# Fitting a minibinder to a Pseudomonas glucan biosynthesis protein

How can a small protein cover an oily surface while satisfying the polar groups around it? The beta-1,3-glucan biosynthesis protein of Pseudomonas syringae poses this problem. Its site combines a hydrophobic helix face, a strand whose backbone offers hydrogen bonds, and scattered charges. The structures here are computed, and every change in binding is a prediction rather than a measurement.

Target sequence: MKEASAFCKSAMPGAIKEVYANQYWVPFAHDYGGNYLGVDLDPEQRGTSGQVINFGRDEDERFVLALSMEAFVEWLVCQLESGNALIRDEDDGGRSLNIREPESYNFLDSLPVLFASQRDLPGDPA

Starting binder, 85 residues: MAFDDDDDRTFEETIIAILQRAQPPPDDGEEITEETLREFLEEAGDGSAESPLTLLIALARYGYVLSINNFLELIIAIYRFRRRQ

Folding the sequences together gives this model.
């Protein structure tokens, strides 16, 4: 048994292969600590090819953030429209997006709260 | 609420500015410029040169990995330019 698979949980049952790394996870964003958002082209049986997930060295629990990149972008825009995402100006002229509920300094840390309900979806309880 | 503070820039100019702060150039690739960005958008073939989603898809196909903060900055740009339509 590979030692990393014990800490590589799919929050949505049967959606994401429970492995540390997968060559078919195509990253599009990273933190500076080895963690990523990416497009999953090799899902488990209940997952969707093209689904957006988090993964990486500190991402012990992985979530399906959206069923496609298009849906993920729309979901993020909806967080801004609803007021659950706030915009801050940065010193370098850029801007940052912060999730308000849960209040978070780090987008990846908001995921277990924002996507908690997928833990409750039907799966194999045995 | 301020409607805009840097609205003199086009969507493409905003995206180029974000990408130029975020990346070193690829080893074999051209630096991302307004011209290169327009070519990516036209090649994506969705019929809209200003489609932010087409841009994100083209960047991912190019193997370009942003910091999460810079990716979220692109989302802010999409949000703001949609409100101006």
């Amino acid at each position: 048994m590979k030692e990393a698979s014990a800490f590589c949980k799919s929050a949505m049952p049967g959606a994401i292969k429970e492995v540390y790394a997968n060559q078919y996870w195509v990253p599009f964003a990273h933190d500076y600590g080895g963690n990523y958002l990416g497009v999953d082209l090799d899902p488990e049986q209940r997952g969707t090819s093209g689904q957006v997930i988090n993964f990486g060295r500190d991402e012990d629990e992985r979530f399906v953030l959206a069923l496609s990149m298009e849906a993920f972008v729309e979901w993020l825009v909806c967080q801004l429209e609803s007021g659950n995402a706030l915009i801050r100006d940065e010193d370098d002229g850029g801007r940052s997006l912060n999730i308000r509920e849960p209040e978070s300094y780090n987008f990846l840390d908001s995921l277990p709260v924002l996507f908690a309900s997928q833990r409750d979806l039907p799966g194999d309880p045995a | 609420m301020a409607f805009d503070d840097d609205d003199d820039r086009t969507f493409e100019e905003t995206i180029i500015a974000i990408l130029q702060r975020a990346q070193p150039p690829p080893d074999d690739g051209e630096e991302i410029t307004e011209e290169t960005l327009r070519e990516f958008l036209e090649e994506a073939g969705d019929g809209s040169a200003e489609s932010p989603l087409t841009l994100l898809i083209a960047l991912a196909r190019y193997g370009y990995v942003l910091s999460i903060n810079n990716f979220l900055e692109l989302i802010i740009a999409i949000y703001r330019f949609r409100r101006r339509q």

In the starting model, the binder's fourth helix lies against the target helix carrying Met69, Val73 and Leu76, while the preceding binder loop pairs with the target strand at Phe28 and His30. Each round makes substitutions in the best design so far.

## Round 1: position 62

If the binder is given tyrosine 62 to leucine, it is predicted to bind the target about as well as before. Neither side chain at this third-helix position makes a lasting contact with the target, which probably explains the indifference. The starting design stays.

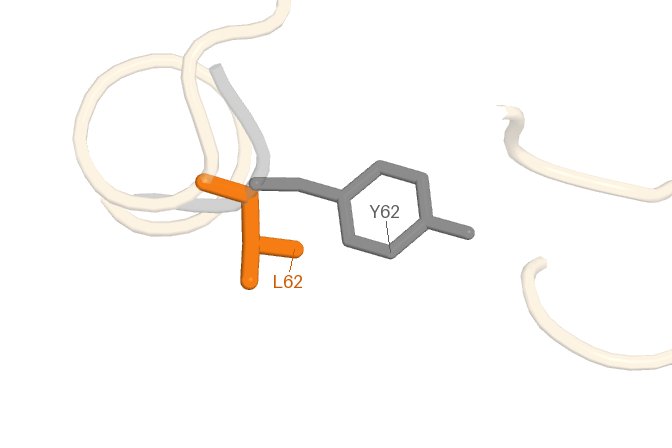
Tyrosine 62 to leucine, with the old side chain gray and the new one orange; target residues, blue in these close-ups, are too distant to appear. Dashes in these pictures mark polar contacts in a single prediction; the text follows the consensus of the predictions, so the two can differ.

## Round 2: positions 66, 71 and 82

Following leucine 66 to isoleucine, phenylalanine 71 to tyrosine and arginine 82 to glutamine, the target is predicted to be bound far more weakly. The variant has no reliable docked position, so only the old contacts offer clues. Binder Leu66 pairs its backbone with the target strand, Phe71 sits among hydrophobic target residues, and Arg82 forms a salt bridge with target Glu74. Burying a tyrosine hydroxyl could be costly, but any of the substitutions might be responsible. None is kept.

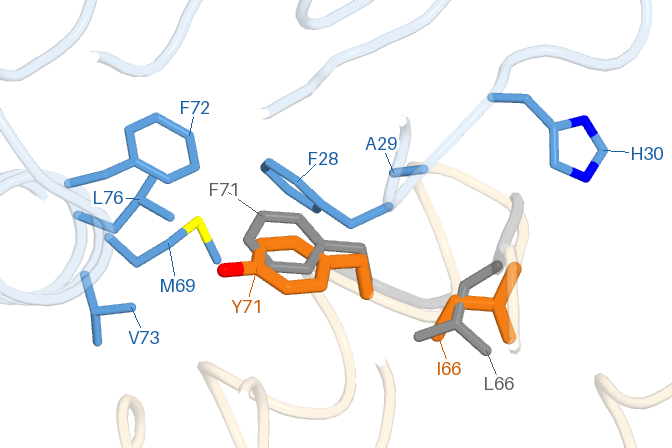
Phenylalanine 71 to tyrosine and leucine 66 to isoleucine, with target residues including Phe28, His30 and Phe72.

## Round 3: positions 78, 79 and 80

A variant combining isoleucine 78 to threonine, tyrosine 79 to leucine and arginine 80 to threonine is expected to bind far less tightly, and cannot be placed with confidence. In the fourth helix, binder Ile78 only grazes the target, Tyr79 covers target Val77, Leu80 and Glu81, and Arg80 lies against the like-charged target Arg95. Lost packing or a less stable helix might outweigh any relief from repulsion. The set is discarded.

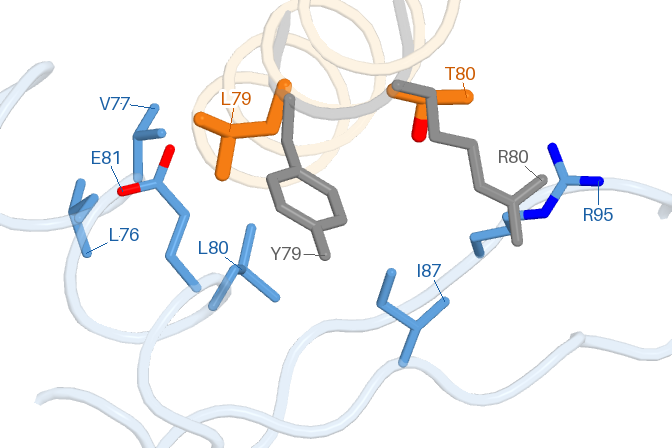
Tyrosine 79 to leucine and arginine 80 to threonine, overlaid on the earlier pose near target Val77, Leu80, Glu81 and Arg95.

## Round 4: position 79

With tyrosine 79 to lysine, the binder is predicted to hold the target far more weakly. No dependable pose emerges, although lysine could in principle pair with target Glu81. A flexible, charged chain is probably a poor replacement for the broad ring covering target Val77 and Leu80, a reading consistent with round 3. Tyr79 stays.

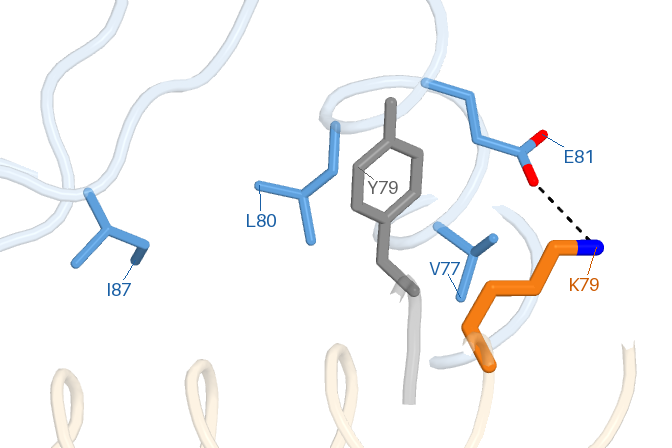
Tyrosine 79 to lysine, beside target Val77, Leu80, Glu81 and Ile87.

## Round 5: position 6

After aspartate 6 to glutamine, the target is expected to be bound about as well as before. Binder Asp6, in a loop near the chain's start, forms a salt bridge with target Arg95, whereas glutamine finds no steady partner. That bridge apparently contributes little, as is common when water competes for exposed charges. The substitution is not adopted.

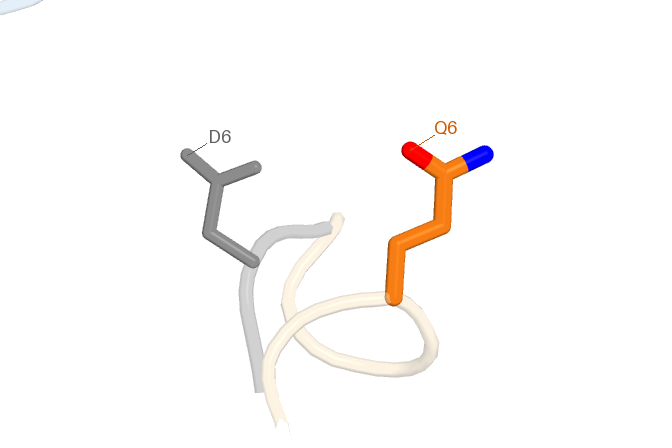
Aspartate 6 to glutamine, with the old binder overlaid on the new pose and no target residue near enough to draw.

## Round 6: positions 23, 65 and 72

The variant with glutamine 23 to glutamate, valine 65 to threonine and leucine 72 to threonine is predicted to bind far more tightly. Binder loop residue Gln23 has no steady contact, but Glu23 rests against target His30 and Tyr32 and hydrogen bonds to both. In the strand-pairing loop, Thr65 retains valine's packing against target Pro27 and Phe28 and adds a hydrogen bond to His30. In the fourth helix, Thr72 trades leucine's contacts with target Leu76 and Phe107 for Arg95 and Ser96, still touching Leu97. Binder Glu73 also gains a salt bridge with target Arg95.

Better polar pairing plausibly drives the gain, though this round cannot divide the credit. All three substitutions enter the best design so far.

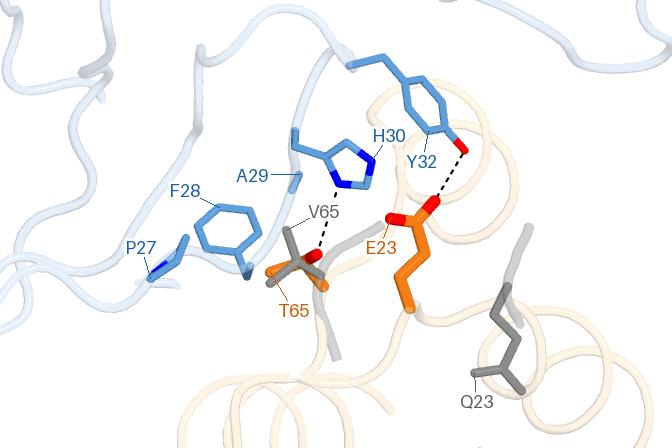
Valine 65 to threonine and glutamine 23 to glutamate, with target Pro27, Phe28, Ala29, His30 and Tyr32.

## Round 7: positions 23, 61 and 73

If the binder receives glutamate 23 to lysine, arginine 61 to lysine and glutamate 73 to phenylalanine, it is expected to bind far worse. The model finds no convincing complex. Binder Arg61 merely brushes target Val26, so suspicion falls on the lost acids: lysine cannot accept hydrogen bonds as Glu23 can, and phenylalanine cannot form a salt bridge with target Arg95. The variant is dropped.

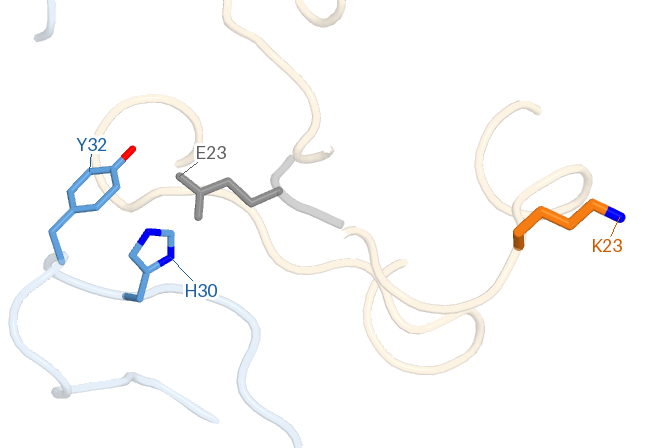
Glutamate 23 to lysine, overlaid on the earlier pose beside target His30 and Tyr32.

## Round 8: position 73

Following glutamate 73 to aspartate, predicted binding is about the same as for the best design so far. The shorter acid still lies against target Arg95 and keeps the salt bridge, suggesting that reach is not critical while the charge remains. Glu73 is retained.

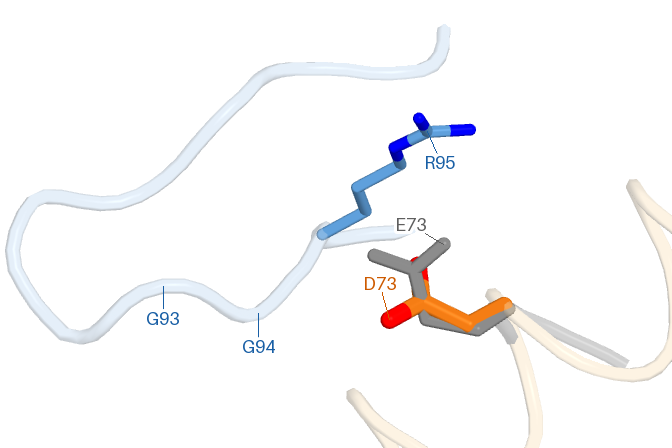
Glutamate 73 to aspartate, near target Gly93, Gly94 and Arg95.

## Round 9: positions 65, 68 and 72

Taken together, threonine 65 to valine, isoleucine 68 to leucine and threonine 72 to valine greatly weaken the computed binding. Binder Val65 still packs along the target strand but loses the hydrogen bond to His30. Val72 keeps target Leu97 while losing Arg95 and Ser96, and Leu68 preserves its backbone bond to target His30. Valine is nearly threonine's shape without the hydroxyl, so lost polarity is a plausible cause. Nothing is carried forward.

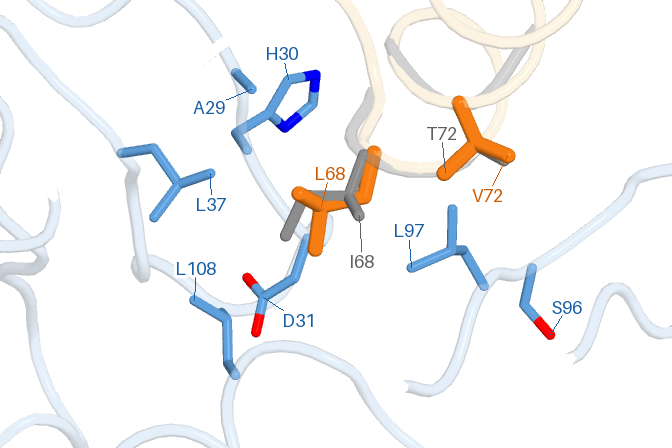
Isoleucine 68 to leucine and threonine 72 to valine, with target residues including His30, Leu37, Ser96 and Leu97.

## Round 10: position 68

Given only isoleucine 68 to leucine, the binder is predicted to bind no differently. This fourth-helix residue keeps its backbone bond to target His30 and its packing on Asp31 and Leu108, exchanging Ala29 for Leu37. The loss in round 9 therefore probably involves one or both threonine replacements. Ile68 remains.

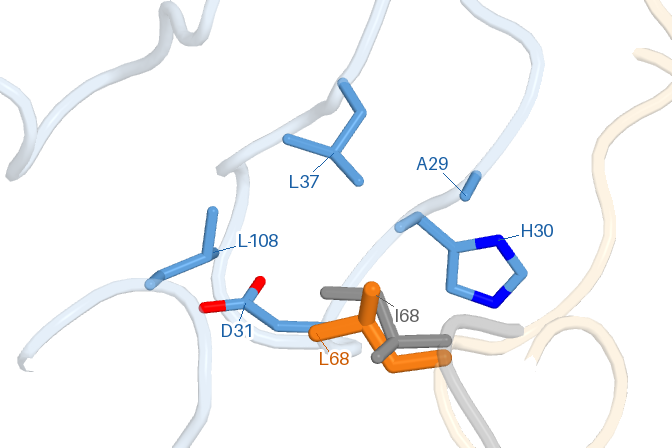
Isoleucine 68 to leucine, among target Ala29, His30, Asp31, Leu37 and Leu108.

## Round 11: position 72

After threonine 72 to tyrosine, the target is expected to be bound less well. The ring keeps target Ser96 and Leu97, reaches Phe107 and hydrogen bonds to its backbone, but loses Arg95. New contacts need not mean a better fit: this spot may prefer a compact side chain, since the leucine version also belongs to a design predicted to be weaker. Thr72 stays.

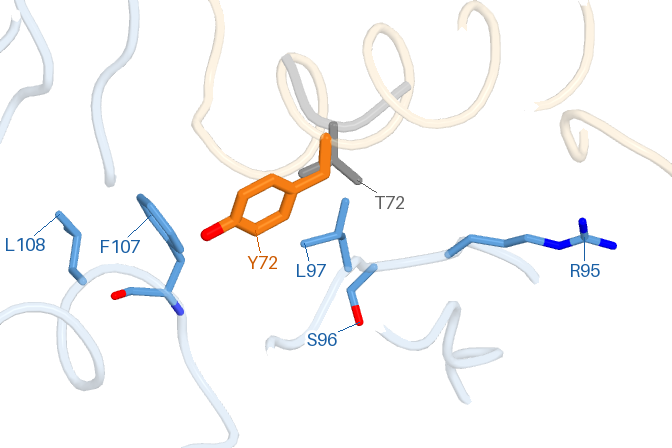
Threonine 72 to tyrosine, with target Arg95, Ser96, Leu97, Phe107 and Leu108.

## Round 12: positions 73, 76 and 82

A variant carrying glutamate 73 to valine, isoleucine 76 to leucine and arginine 82 to glutamine is predicted to bind far less tightly. Binder Val73 touches target Ile87 and Arg95 but forms no salt bridge, and Gln82 gives up both the bridge to target Glu74 and packing on Val77. Leu76 only skims target Ile87, where isoleucine packs against it and Arg95. These losses along the fourth helix could add up, though their shares are unknown. All three are set aside.

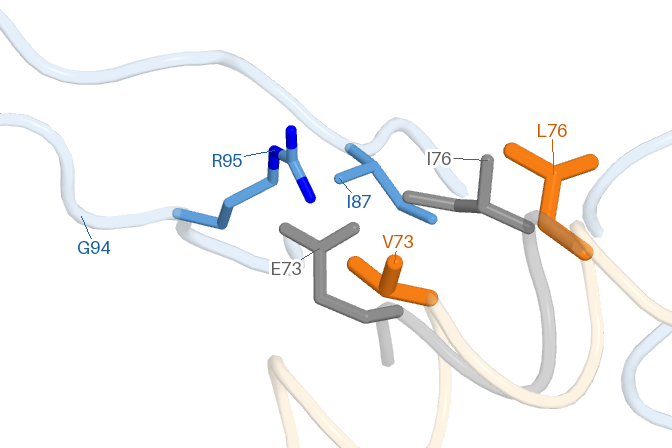
Glutamate 73 to valine and isoleucine 76 to leucine, near target Ile87, Gly94 and Arg95.

## Round 13: positions 23, 71 and 75

If the binder takes glutamate 23 to serine, phenylalanine 71 to valine and isoleucine 75 to leucine, it is expected to bind far worse. Its placement is too uncertain to show new contacts. Serine may fall short of target His30 and Tyr32, valine may underfill the hydrophobic space around binder Phe71, and leucine may disturb the fit of Ile75 against target Val73 and Leu76. The combination is not kept.

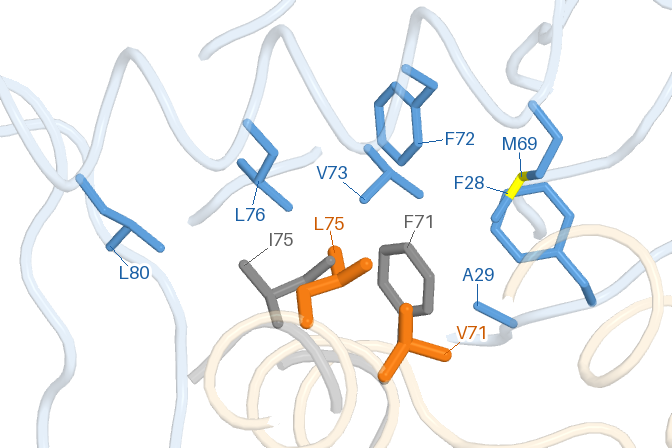
Phenylalanine 71 to valine and isoleucine 75 to leucine, with target residues including Phe28, Phe72, Val73 and Leu76.

## Round 14: position 23

Following glutamate 23 to serine alone, the target is predicted to be bound less well. Serine makes only glancing contact with target His30 and loses the hydrogen bonds to it and Tyr32. With glutamine and lysine also appearing only in designs predicted to be weaker, both reach and negative charge seem useful. The drop is smaller than in round 13, implicating the other substitutions there too. Glu23 stays.

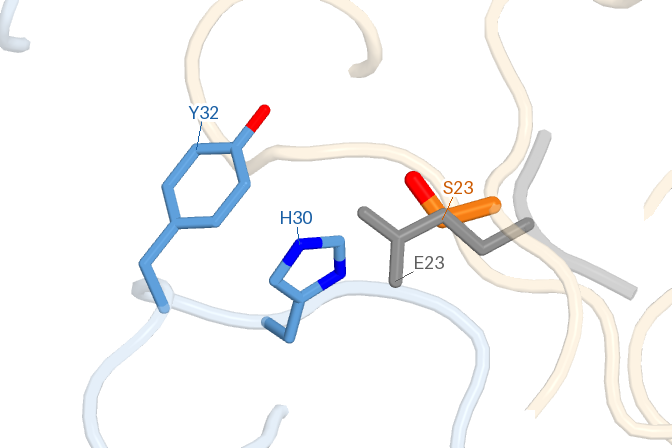
Glutamate 23 to serine, beside target His30 and Tyr32.

## Round 15: position 71

Taken alone, the phenylalanine 71 to leucine variant is predicted to bind more tightly than the best design so far. The ring packs against target Phe28, Ala29, Met69, Phe72 and Leu76, whereas leucine only lightly touches Phe28, Ala29, Leu37 and Phe72. These contacts do not explain the gain. Perhaps less bulk lets the neighbors settle: binder Thr65, Ser67 and Ile75 now reach target Ala29, His30 and Val77 respectively, although Leu53 and Leu56 lose some packing. Leu71 is carried forward.

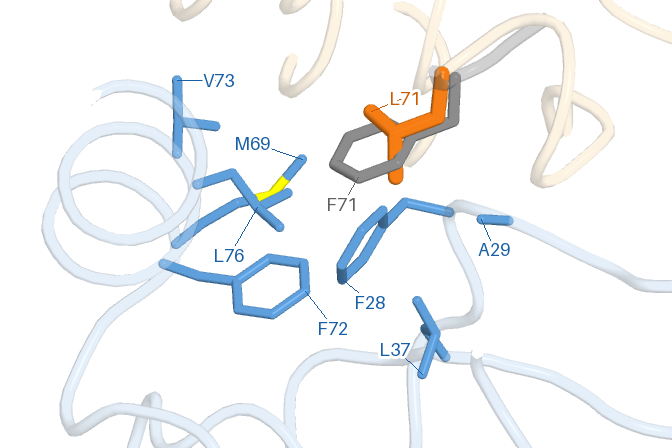
Phenylalanine 71 to leucine, with target residues including Phe28, Ala29, Leu37 and Phe72.

## Round 16: positions 56, 64 and 67

With leucine 56 to alanine, tyrosine 64 to phenylalanine and serine 67 to asparagine, the binder is expected to bind far worse, and no trustworthy pose results. Alanine would shorten the third helix's reach to target Met69. In the loop, binder Tyr64 hardly meets the target, while Ser67 sits against target His30 and Tyr32, where asparagine might crowd. The cause is unresolved, and the set is discarded.

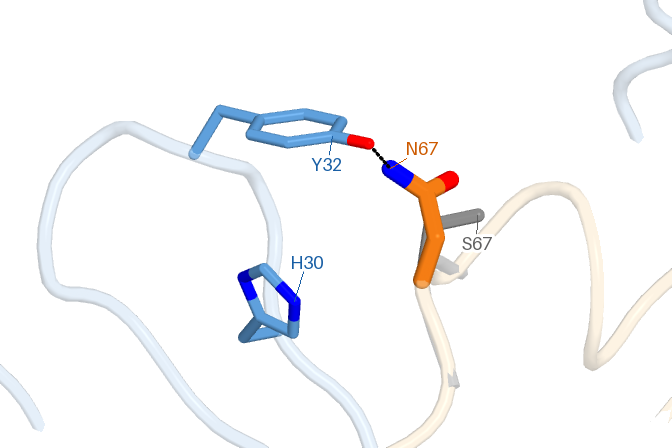
Serine 67 to asparagine, beside target His30 and Tyr32.

## What this target wants

The best design overall comes from round 15 and differs from the start by Glu23, Thr65, Leu71 and Thr72. It has a confidently modelled interface and is predicted to bind far better than the starting binder.

Final sequence: MAFDDDDDRTFEETIIAILQRAEPPPDDGEEITEETLREFLEEAGDGSAESPLTLLIALARYGYTLSINNLTELIIAIYRFRRRQ

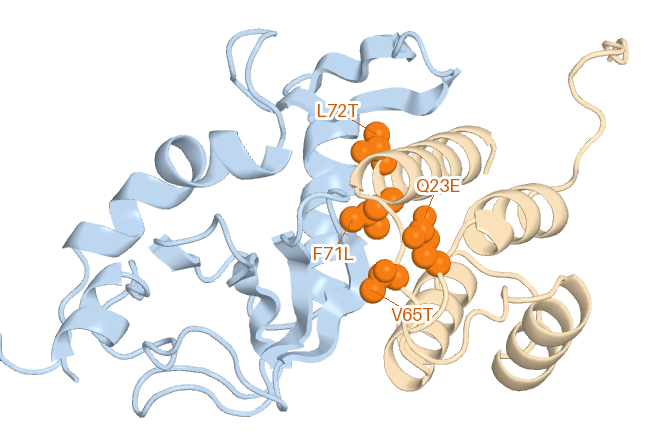
The final complex, with the target pale blue, the binder pale orange and the changed side chains as orange spheres.

Around target His30 and Tyr32, the predictions favor a long acid at binder position 23. They also favor threonines at 65 and 72, although these are only introduced together. Binder residues 66 and 68 supply backbone bonds to the target strand, and 68 accepts isoleucine or leucine.

Against the target helix, the predictions favor a medium-sized hydrophobic leucine at binder position 71 and a retained tyrosine at 79, with Leu53, Leu56, Ile57 and Ile75 providing further packing. At the edges, the favored design has Ile76 on target Ile87, an acid at 73 facing target Arg95, and Arg82 facing target Glu74. Binder positions 6 and 62 appear to matter little.

The clearest things to avoid, according to the predictions, are lysine at binder position 79, tyrosine at 72 and serine at 23. Removing the charges at 73 and 82, or placing tyrosine or valine at 71, also looks risky, though that evidence comes only from combined substitutions.